# Substitutions in a nanobody directed at major sperm protein

The target is major sperm protein isoform alpha from *Ascaris suum*.

Target sequence: AQSVPPGDINTQPSQKIVFNAPYDDKHTYHIKITNAGGRRIGWAIKTTNMRRLSVDPPCGVLDPKEKVLMAVSCDTFNAATEDLNNDRITIEWTNTPDGAAKQFRREWFQGDGMVRRKNLPIEYNL

Starting nanobody, numbered sequentially rather than by an antibody scheme: QVQLVESGGGLAKPGGSLRLSCVATGTINRILMMGWYRQAPGKDRELVAEISSRGDTNYADSVKGRFTISRDDAKNAVYLQMSDLKSEDTAVYYCNIFFYERRSGLYELVDYWGQGTRVTVSS

Predicted complex (target, then binder):
Amino acid sequence: AQSVPPGDINTQPSQKIVFNAPYDDKHTYHIKITNAGGRRIGWAIKTTNMRRLSVDPPCGVLDPKEKVLMAVSCDTFNAATEDLNNDRITIEWTNTPDGAAKQFRREWFQGDGMVRRKNLPIEYNL
Amino acid sequence: QVQLVESGGGLAKPGGSLRLSCVATGTINRILMMGWYRQAPGKDRELVAEISSRGDTNYADSVKGRFTISRDDAKNAVYLQMSDLKSEDTAVYYCNIFFYERRSGLYELVDYWGQGTRVTVSS
């Protein structure tokens, strides 16, 4: 069966997510995810740290040119004692099957279609 | 493993009310999203309502003002209070949940679905 690669996404910010000290209060920023390709995609977020990092929504479906604002939050933590390196979120996306309803299904990522990924490292300014 | 048990479906008259319940059991991390979808004969499955871990809700336009979603995190349960029911609400209603499972040092989002509960609205 033919497997058409998913098109691009754009994110704003495009390179990394930056949180700024002090970390004695919850920080929330938004990432705009845009489907820059020509086909409907399903997308989901992987994370390295679910204890202090959270995302909302964690997944969805985007038609071509459609956008979503995803909140990325960092809970309070002690920057002097916790590991600040190697945190990231990963956006994964794939084409939805022809005829599928517009609702996210994780099984799309386990089929024979190609899955693309984009990493957004987390930078914690001190 | 994880199982979702739905209840509360059945027959209702137009203008009536039903309350759907769904309880997730098994080894489950904190649930991020919970929701209800429905599928009428000959139609695609559509979102009815969803609720985030922070309590933010999203409703299909066709049910706004008539249906209310809620969740009970202590019980890993999600509810759909349906009021002012219409014949157009006739469908099989499915609950779903999303939570992260740890896989090789990363957390990957997974979803589970119930088997569905039938709601029929007729005079």

All structures and binding effects described here are computed, and none has been measured.

## 1. L109G/D111Q

The first variant alters two CDR3 residues: L109, which rests on target P58 and C59, and D111, which touches target R106 and hydrogen-bonds to its backbone. With L109G/D111Q, predicted affinity falls, and the starting design remains the template. The variant cannot be placed reliably on the target, so no new contacts are available to explain the loss.

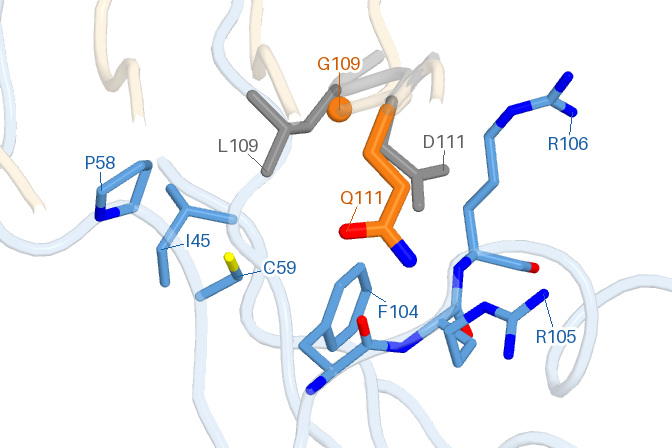
L109G/D111Q overlaid on the starting pose near target P58, C59 and R106, with old side chains gray, new ones orange and target residues blue. In every panel, a dashed line is a polar contact in that particular model; a bond that most other predictions lack is treated as absent in the text.

## 2. D56R

In CDR2, binder D56 lies close to another aspartate, coincidentally target D56. The binder with D56R is predicted to be a far stronger hit and becomes the template. The arginine forms a salt bridge with target D56, which also gains a hydrogen bond from binder S52. Turning repulsion into attraction probably accounts for the gain.

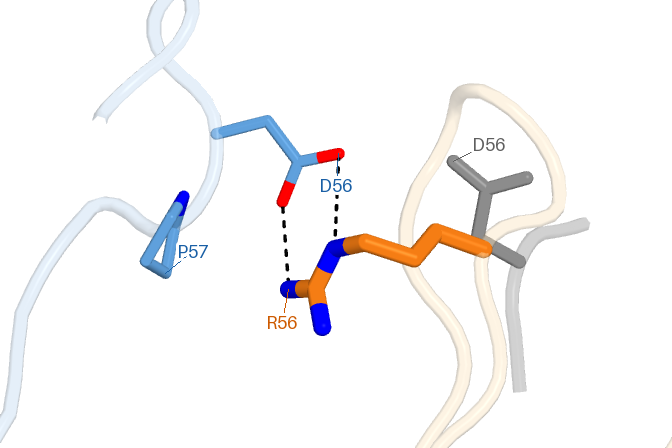
Binder substitution D56R beside target D56 and P57.

## 3. R56T

Threonine now replaces the binder arginine paired with target D56. In short, R56T likely means much worse binding, and it is not kept. Threonine makes no stable contact, and binder S52 loses its hydrogen bond. This suggests that arginine contributes an attraction of its own, beyond removing an unfavorable charge.

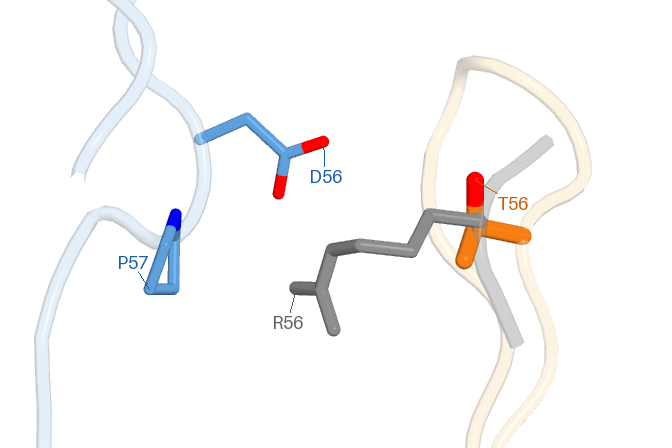
R56T with target D56 and P57.

## 4. N58K/F98W

Binder N58 in CDR2 has no persistent partner, while F98 in CDR3 lies against target C59 and F104. The N58K/F98W variant is predicted to bind better and becomes the template. W98 keeps target F104 and exchanges C59 for R106, whereas K58 remains unengaged. The larger ring may suit the arginine's flat guanidinium group, but the two substitutions cannot be credited separately.

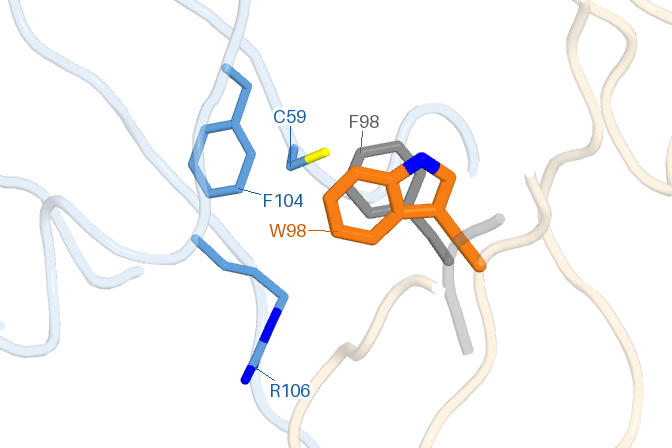
F98W among target C59, F104 and R106.

## 5. Y100W/L106E

In CDR3, Y100 touches target I45, T47 and M50 and hydrogen-bonds to the I45 backbone, while L106 meets target T48. The computed effect of Y100W/L106E on binding is positive, and both are carried forward. W100 preserves the tyrosine's contacts and also reaches target L53, S54 and V55. E106 forms salt bridges with target K46 and R88. Broader packing, complementary charge or both may be responsible.

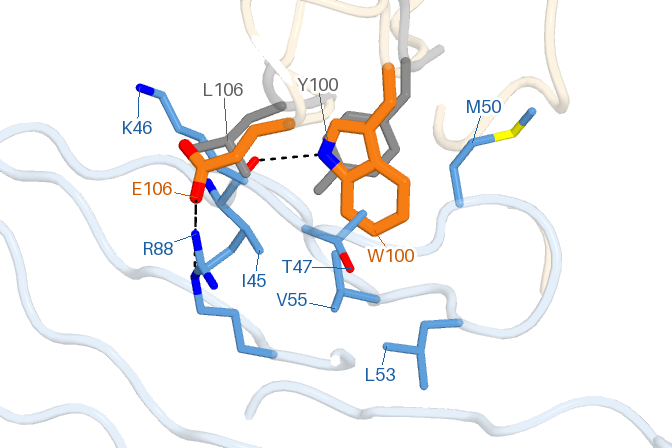
Y100W/L106E with target I45, K46, T47, M50, L53, V55 and R88.

## 6. L109Q

Glutamine replaces the CDR3 leucine that covers target P58 and C59. Relative to the template, modelled binding deteriorates sharply with L109Q, so leucine stays. Q109 hydrogen-bonds to the backbone of target I45 and P58, but binder W100 loses its own bond to I45. The amide seems to compete with a neighbor at a site better served by a nonpolar group.

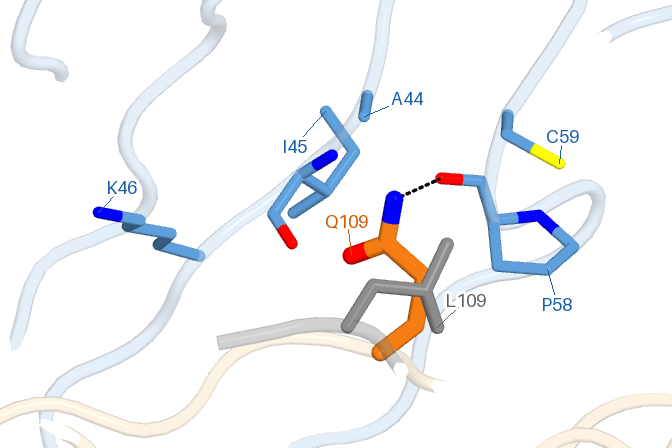
L109Q near target A44, I45, P58 and C59.

## 7. M33Y

M33 in CDR1 lies across target P57 and P58. With M33Y, predicted affinity falls steeply, and the template is unchanged. Tyrosine retains only P58, and neighboring binder L32 loses its contacts with target S54 and P58. A rigid ring probably fits these prolines less easily than a flexible methionine.

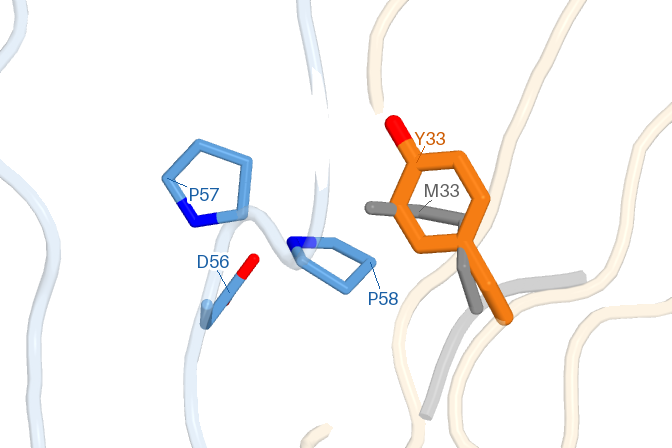
M33Y beside target D56, P57 and P58.

## 8. R54Y/R103E

R54 in CDR2 forms a salt bridge with target D56 and touches A71, while R103 in CDR3 sits near the similarly charged target R106. The binder with R54Y/R103E is a much weaker predicted hit and is set aside. Y54 instead meets target K26 and S73, E103 pairs with target K46, and binder L32 and M33 lose their proline contacts. The new salt bridge may not compensate for the lost one, although either substitution could be harmful.

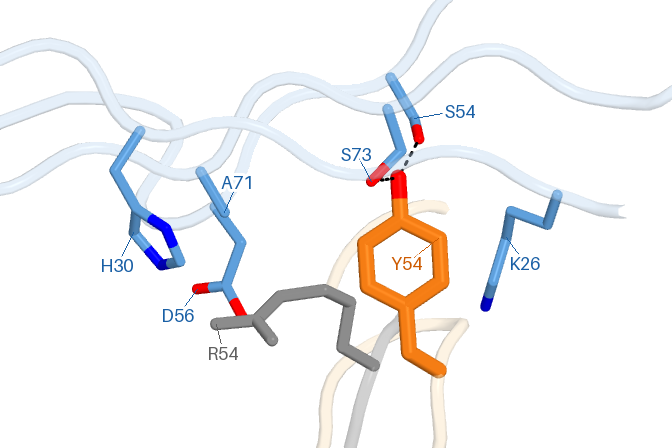
R54Y with target K26, D56, A71 and S73.

## 9. R54H/E106Q

This variant changes binder R54, paired with target D56, and binder E106, paired with target K46 and R88. The short verdict on R54H/E106Q is likely much worse binding, and neither is retained. H54 hydrogen-bonds to target S73 and Q106 to target T90, but the salt bridges of both positions disappear. Neutral polar contacts appear to be poor replacements at one or both sites.

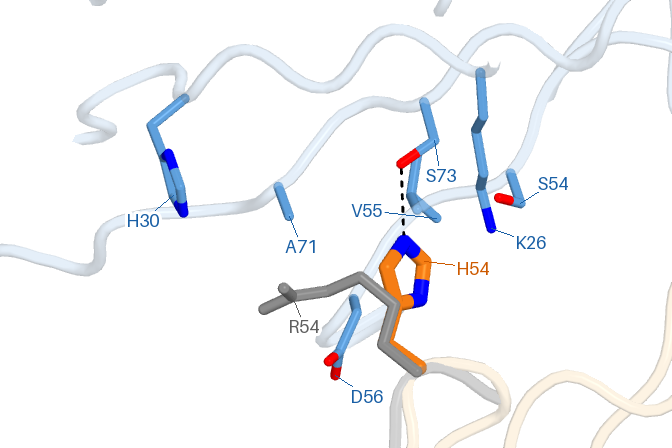
R54H near target S54, D56, A71 and S73.

## 10. L109E

Binder L109, in contact with target P58 and C59, becomes glutamate. The L109E variant is expected to bind far worse, leaving the template as it is. E109 gains a salt bridge with target R106 and hydrogen bonds to the I45 backbone, but leaves C59, and binder R30 loses its bonds to the target backbone. As with glutamine, burying a polar group may cost more than the new bonds return.

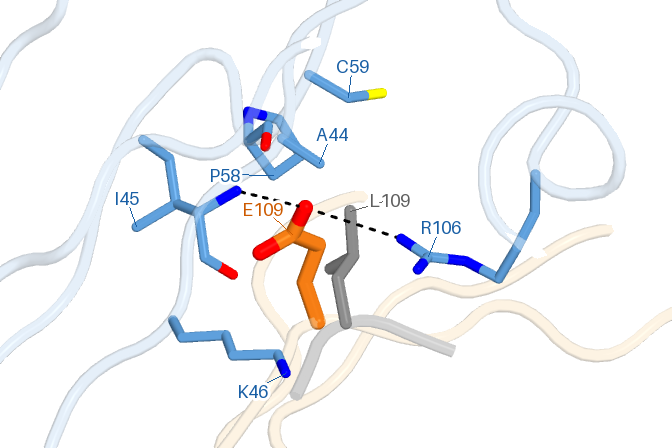
L109E among target A44, I45, P58, C59 and R106.

## 11. R30L/D111Q

R30 in CDR1 hydrogen-bonds to the backbone of target M50 and L53 and pairs with D75, while binder D111 touches target R106. The predicted effect of R30L/D111Q is strongly negative, and the pair is dropped. L30 only grazes M50, Q111 has no stable partner, and binder W100 loses its bond to target I45. The leucine side chain's inability to donate hydrogen bonds is a plausible cause, though it is not tested alone.

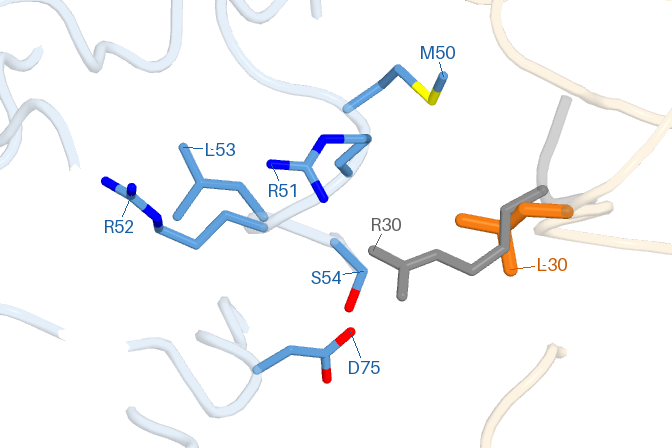
R30L beside target M50, L53 and D75.

## 12. N29L/S52R

N29 in CDR1 touches target M50, and S52 in CDR2 hydrogen-bonds to target D56. Against the template, computed binding deteriorates greatly with N29L/S52R, which is not adopted. L29 still meets M50 and R52 forms a salt bridge with D56, yet binder R30, L32 and M33 all lose contacts. Another arginine beside binder R54 and R56 may crowd the site, although L29 could also contribute.

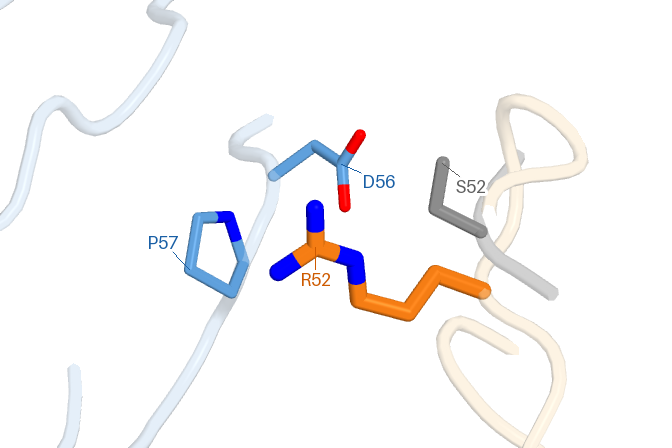
S52R with target D56 and P57.

## 13. R56V

Binder R56 lies against target D56 and forms a salt bridge with it. With R56V, modelled affinity falls sharply, so arginine is retained. Valine scarcely reaches the aspartate, and binder M33 loses target P57. Like threonine, it lacks the length and positive charge that this position appears to need.

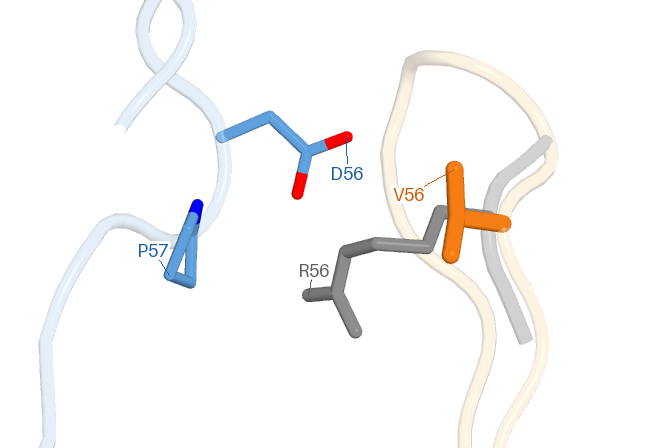
R56V beside target D56 and P57.

## 14. W98I/D111S

In CDR3, W98 rests on target F104 and R106, and D111 also touches R106. The binder with W98I/D111S is a stronger predicted hit and becomes the template. I98 only brushes target P58 and C59, S111 has no lasting contact, and binder R30 loses its salt bridge with target D75. These contacts do not explain the improvement.

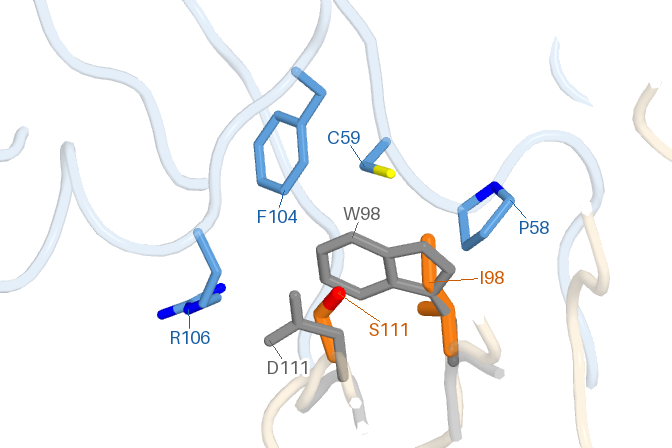
W98I/D111S near target P58, C59, F104 and R106.

## 15. Y107D

Y107 in CDR3 touches target T47, T48 and M50 and shares a backbone hydrogen bond with T47. In brief, Y107D likely leaves binding about the same, and the template keeps tyrosine. D107 preserves that bond, loses T48 and adds hydrogen bonds to the backbone of target N49 and M50. The position may be tolerant because its main chain does much of the work.

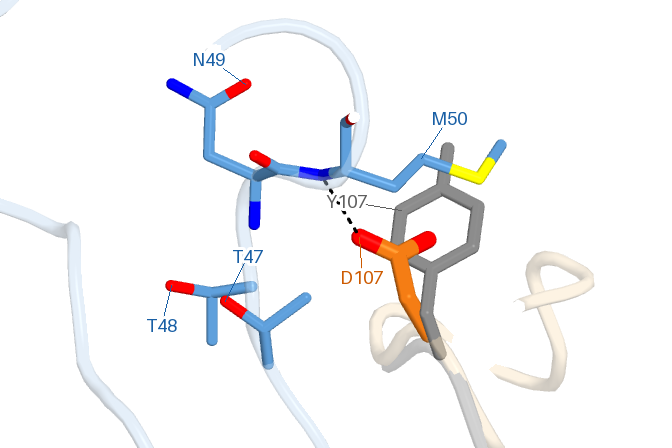
Y107D along target T47, T48, N49 and M50.

## 16. R54Y/E106L

Uncharged residues replace binder R54 and E106, the respective partners of target D56 and of target K46 and R88. The R54Y/E106L variant is predicted to bind far worse and is discarded. No dependable model of the complex emerges. Loss of charge pairing is a reasonable inference, consistent with R54H/E106Q.

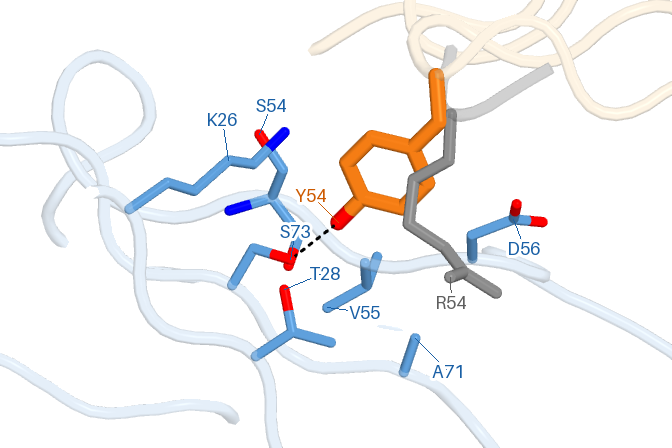
R54Y shown with target K26, S54, D56, A71 and S73.

## 17. W100Y/E106L

Two binder residues revert to their starting identities: W100, which spans target I45, T47, M50 and L53 to V55, and E106, which pairs with target K46 and R88. The modelled effect of W100Y/E106L is strongly negative, so the template stands. Y100 no longer reaches L53 to V55, and L106 trades the salt bridges for contact with target T48. This supports the result of variant 5, again without separating the two positions.

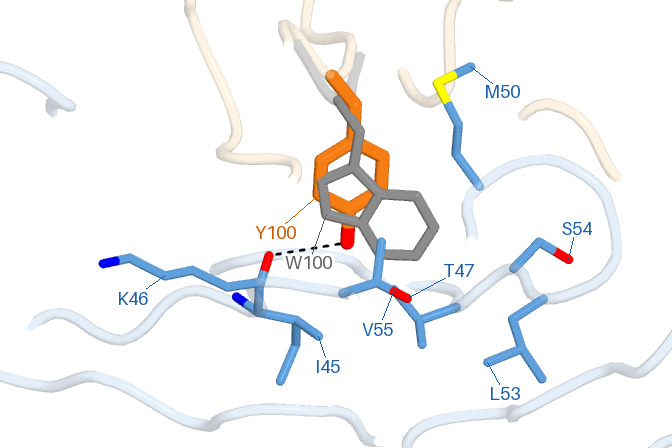
W100Y among target I45, T47, M50, L53, S54 and V55.

## 18. E106S/S111D

Serine replaces binder E106, the partner of target K46 and R88, while the unengaged binder S111 returns to aspartate. Relative to the template, predicted binding deteriorates with E106S/S111D, and neither is kept. S106 makes only glancing contact with target K46 and T47, as does D111 with target R106. The missing salt bridges are a likely cause, but the restored aspartate may also matter.

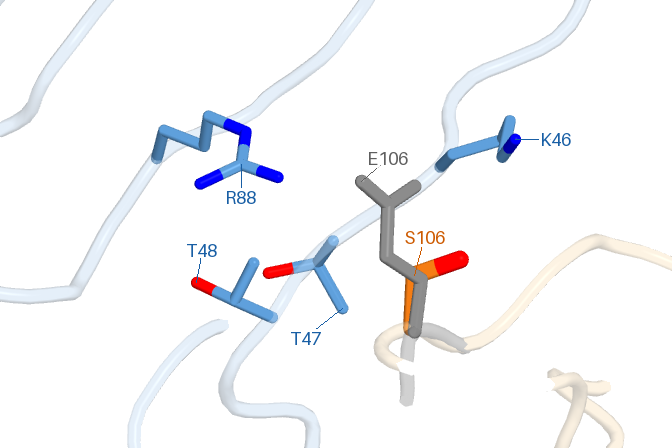
E106S near target K46, T47, T48 and R88.

## The resulting design

The best design overall is variant 14, which differs from the start by D56R/N58K/F98I/Y100W/L106E/D111S. It is predicted to bind far better than the starting nanobody, and its interface is modelled with confidence.

Final sequence: QVQLVESGGGLAKPGGSLRLSCVATGTINRILMMGWYRQAPGKDRELVAEISSRGRTKYADSVKGRFTISRDDAKNAVYLQMSDLKSEDTAVYYCNIIFWERRSGEYELVSYWGQGTRVTVSS

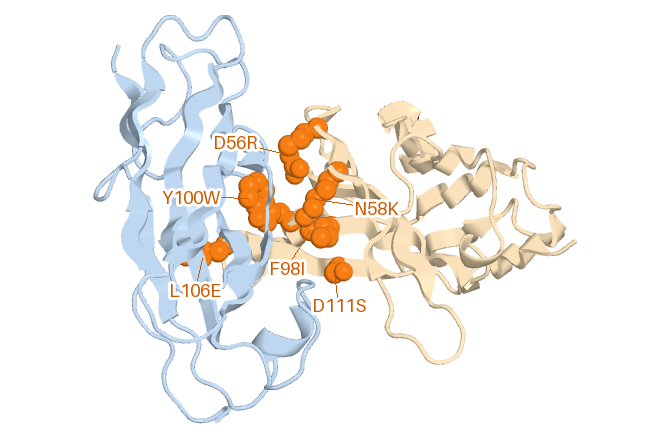
The final complex, with the target pale blue, the binder pale orange and side chains that differ from the start as orange spheres.

## What the target favors in a binder

The predictions favor complementary charge at two sites. Target D56 is best met by arginines at binder positions 54 and 56, with a small hydrogen-bonding serine at 52. Target K46 and R88 are best met by glutamate at 106. The evidence is firmest for position 56, since the others change only alongside a second substitution.

Elsewhere, the models favor close nonpolar packing. Tryptophan at binder position 100 covers the target surface around I45, M50 and L53, while binder L32, M33 and L109 gather around target P58. Binder R30 and the main chain at 107 add hydrogen bonds to the target backbone, and 107 accepts either tyrosine or aspartate. Binder positions 58, 98 and 111 make little direct contact in the best design.

The predictions argue against an acidic or short side chain at binder position 56, a polar one at 109, tyrosine at 33, and combinations that remove the charges at 30, 54 or 106. New bonds alone are a poor guide: the variants containing L109Q, L109E or S52R all gain some, yet lose established contacts elsewhere and are expected to bind far worse.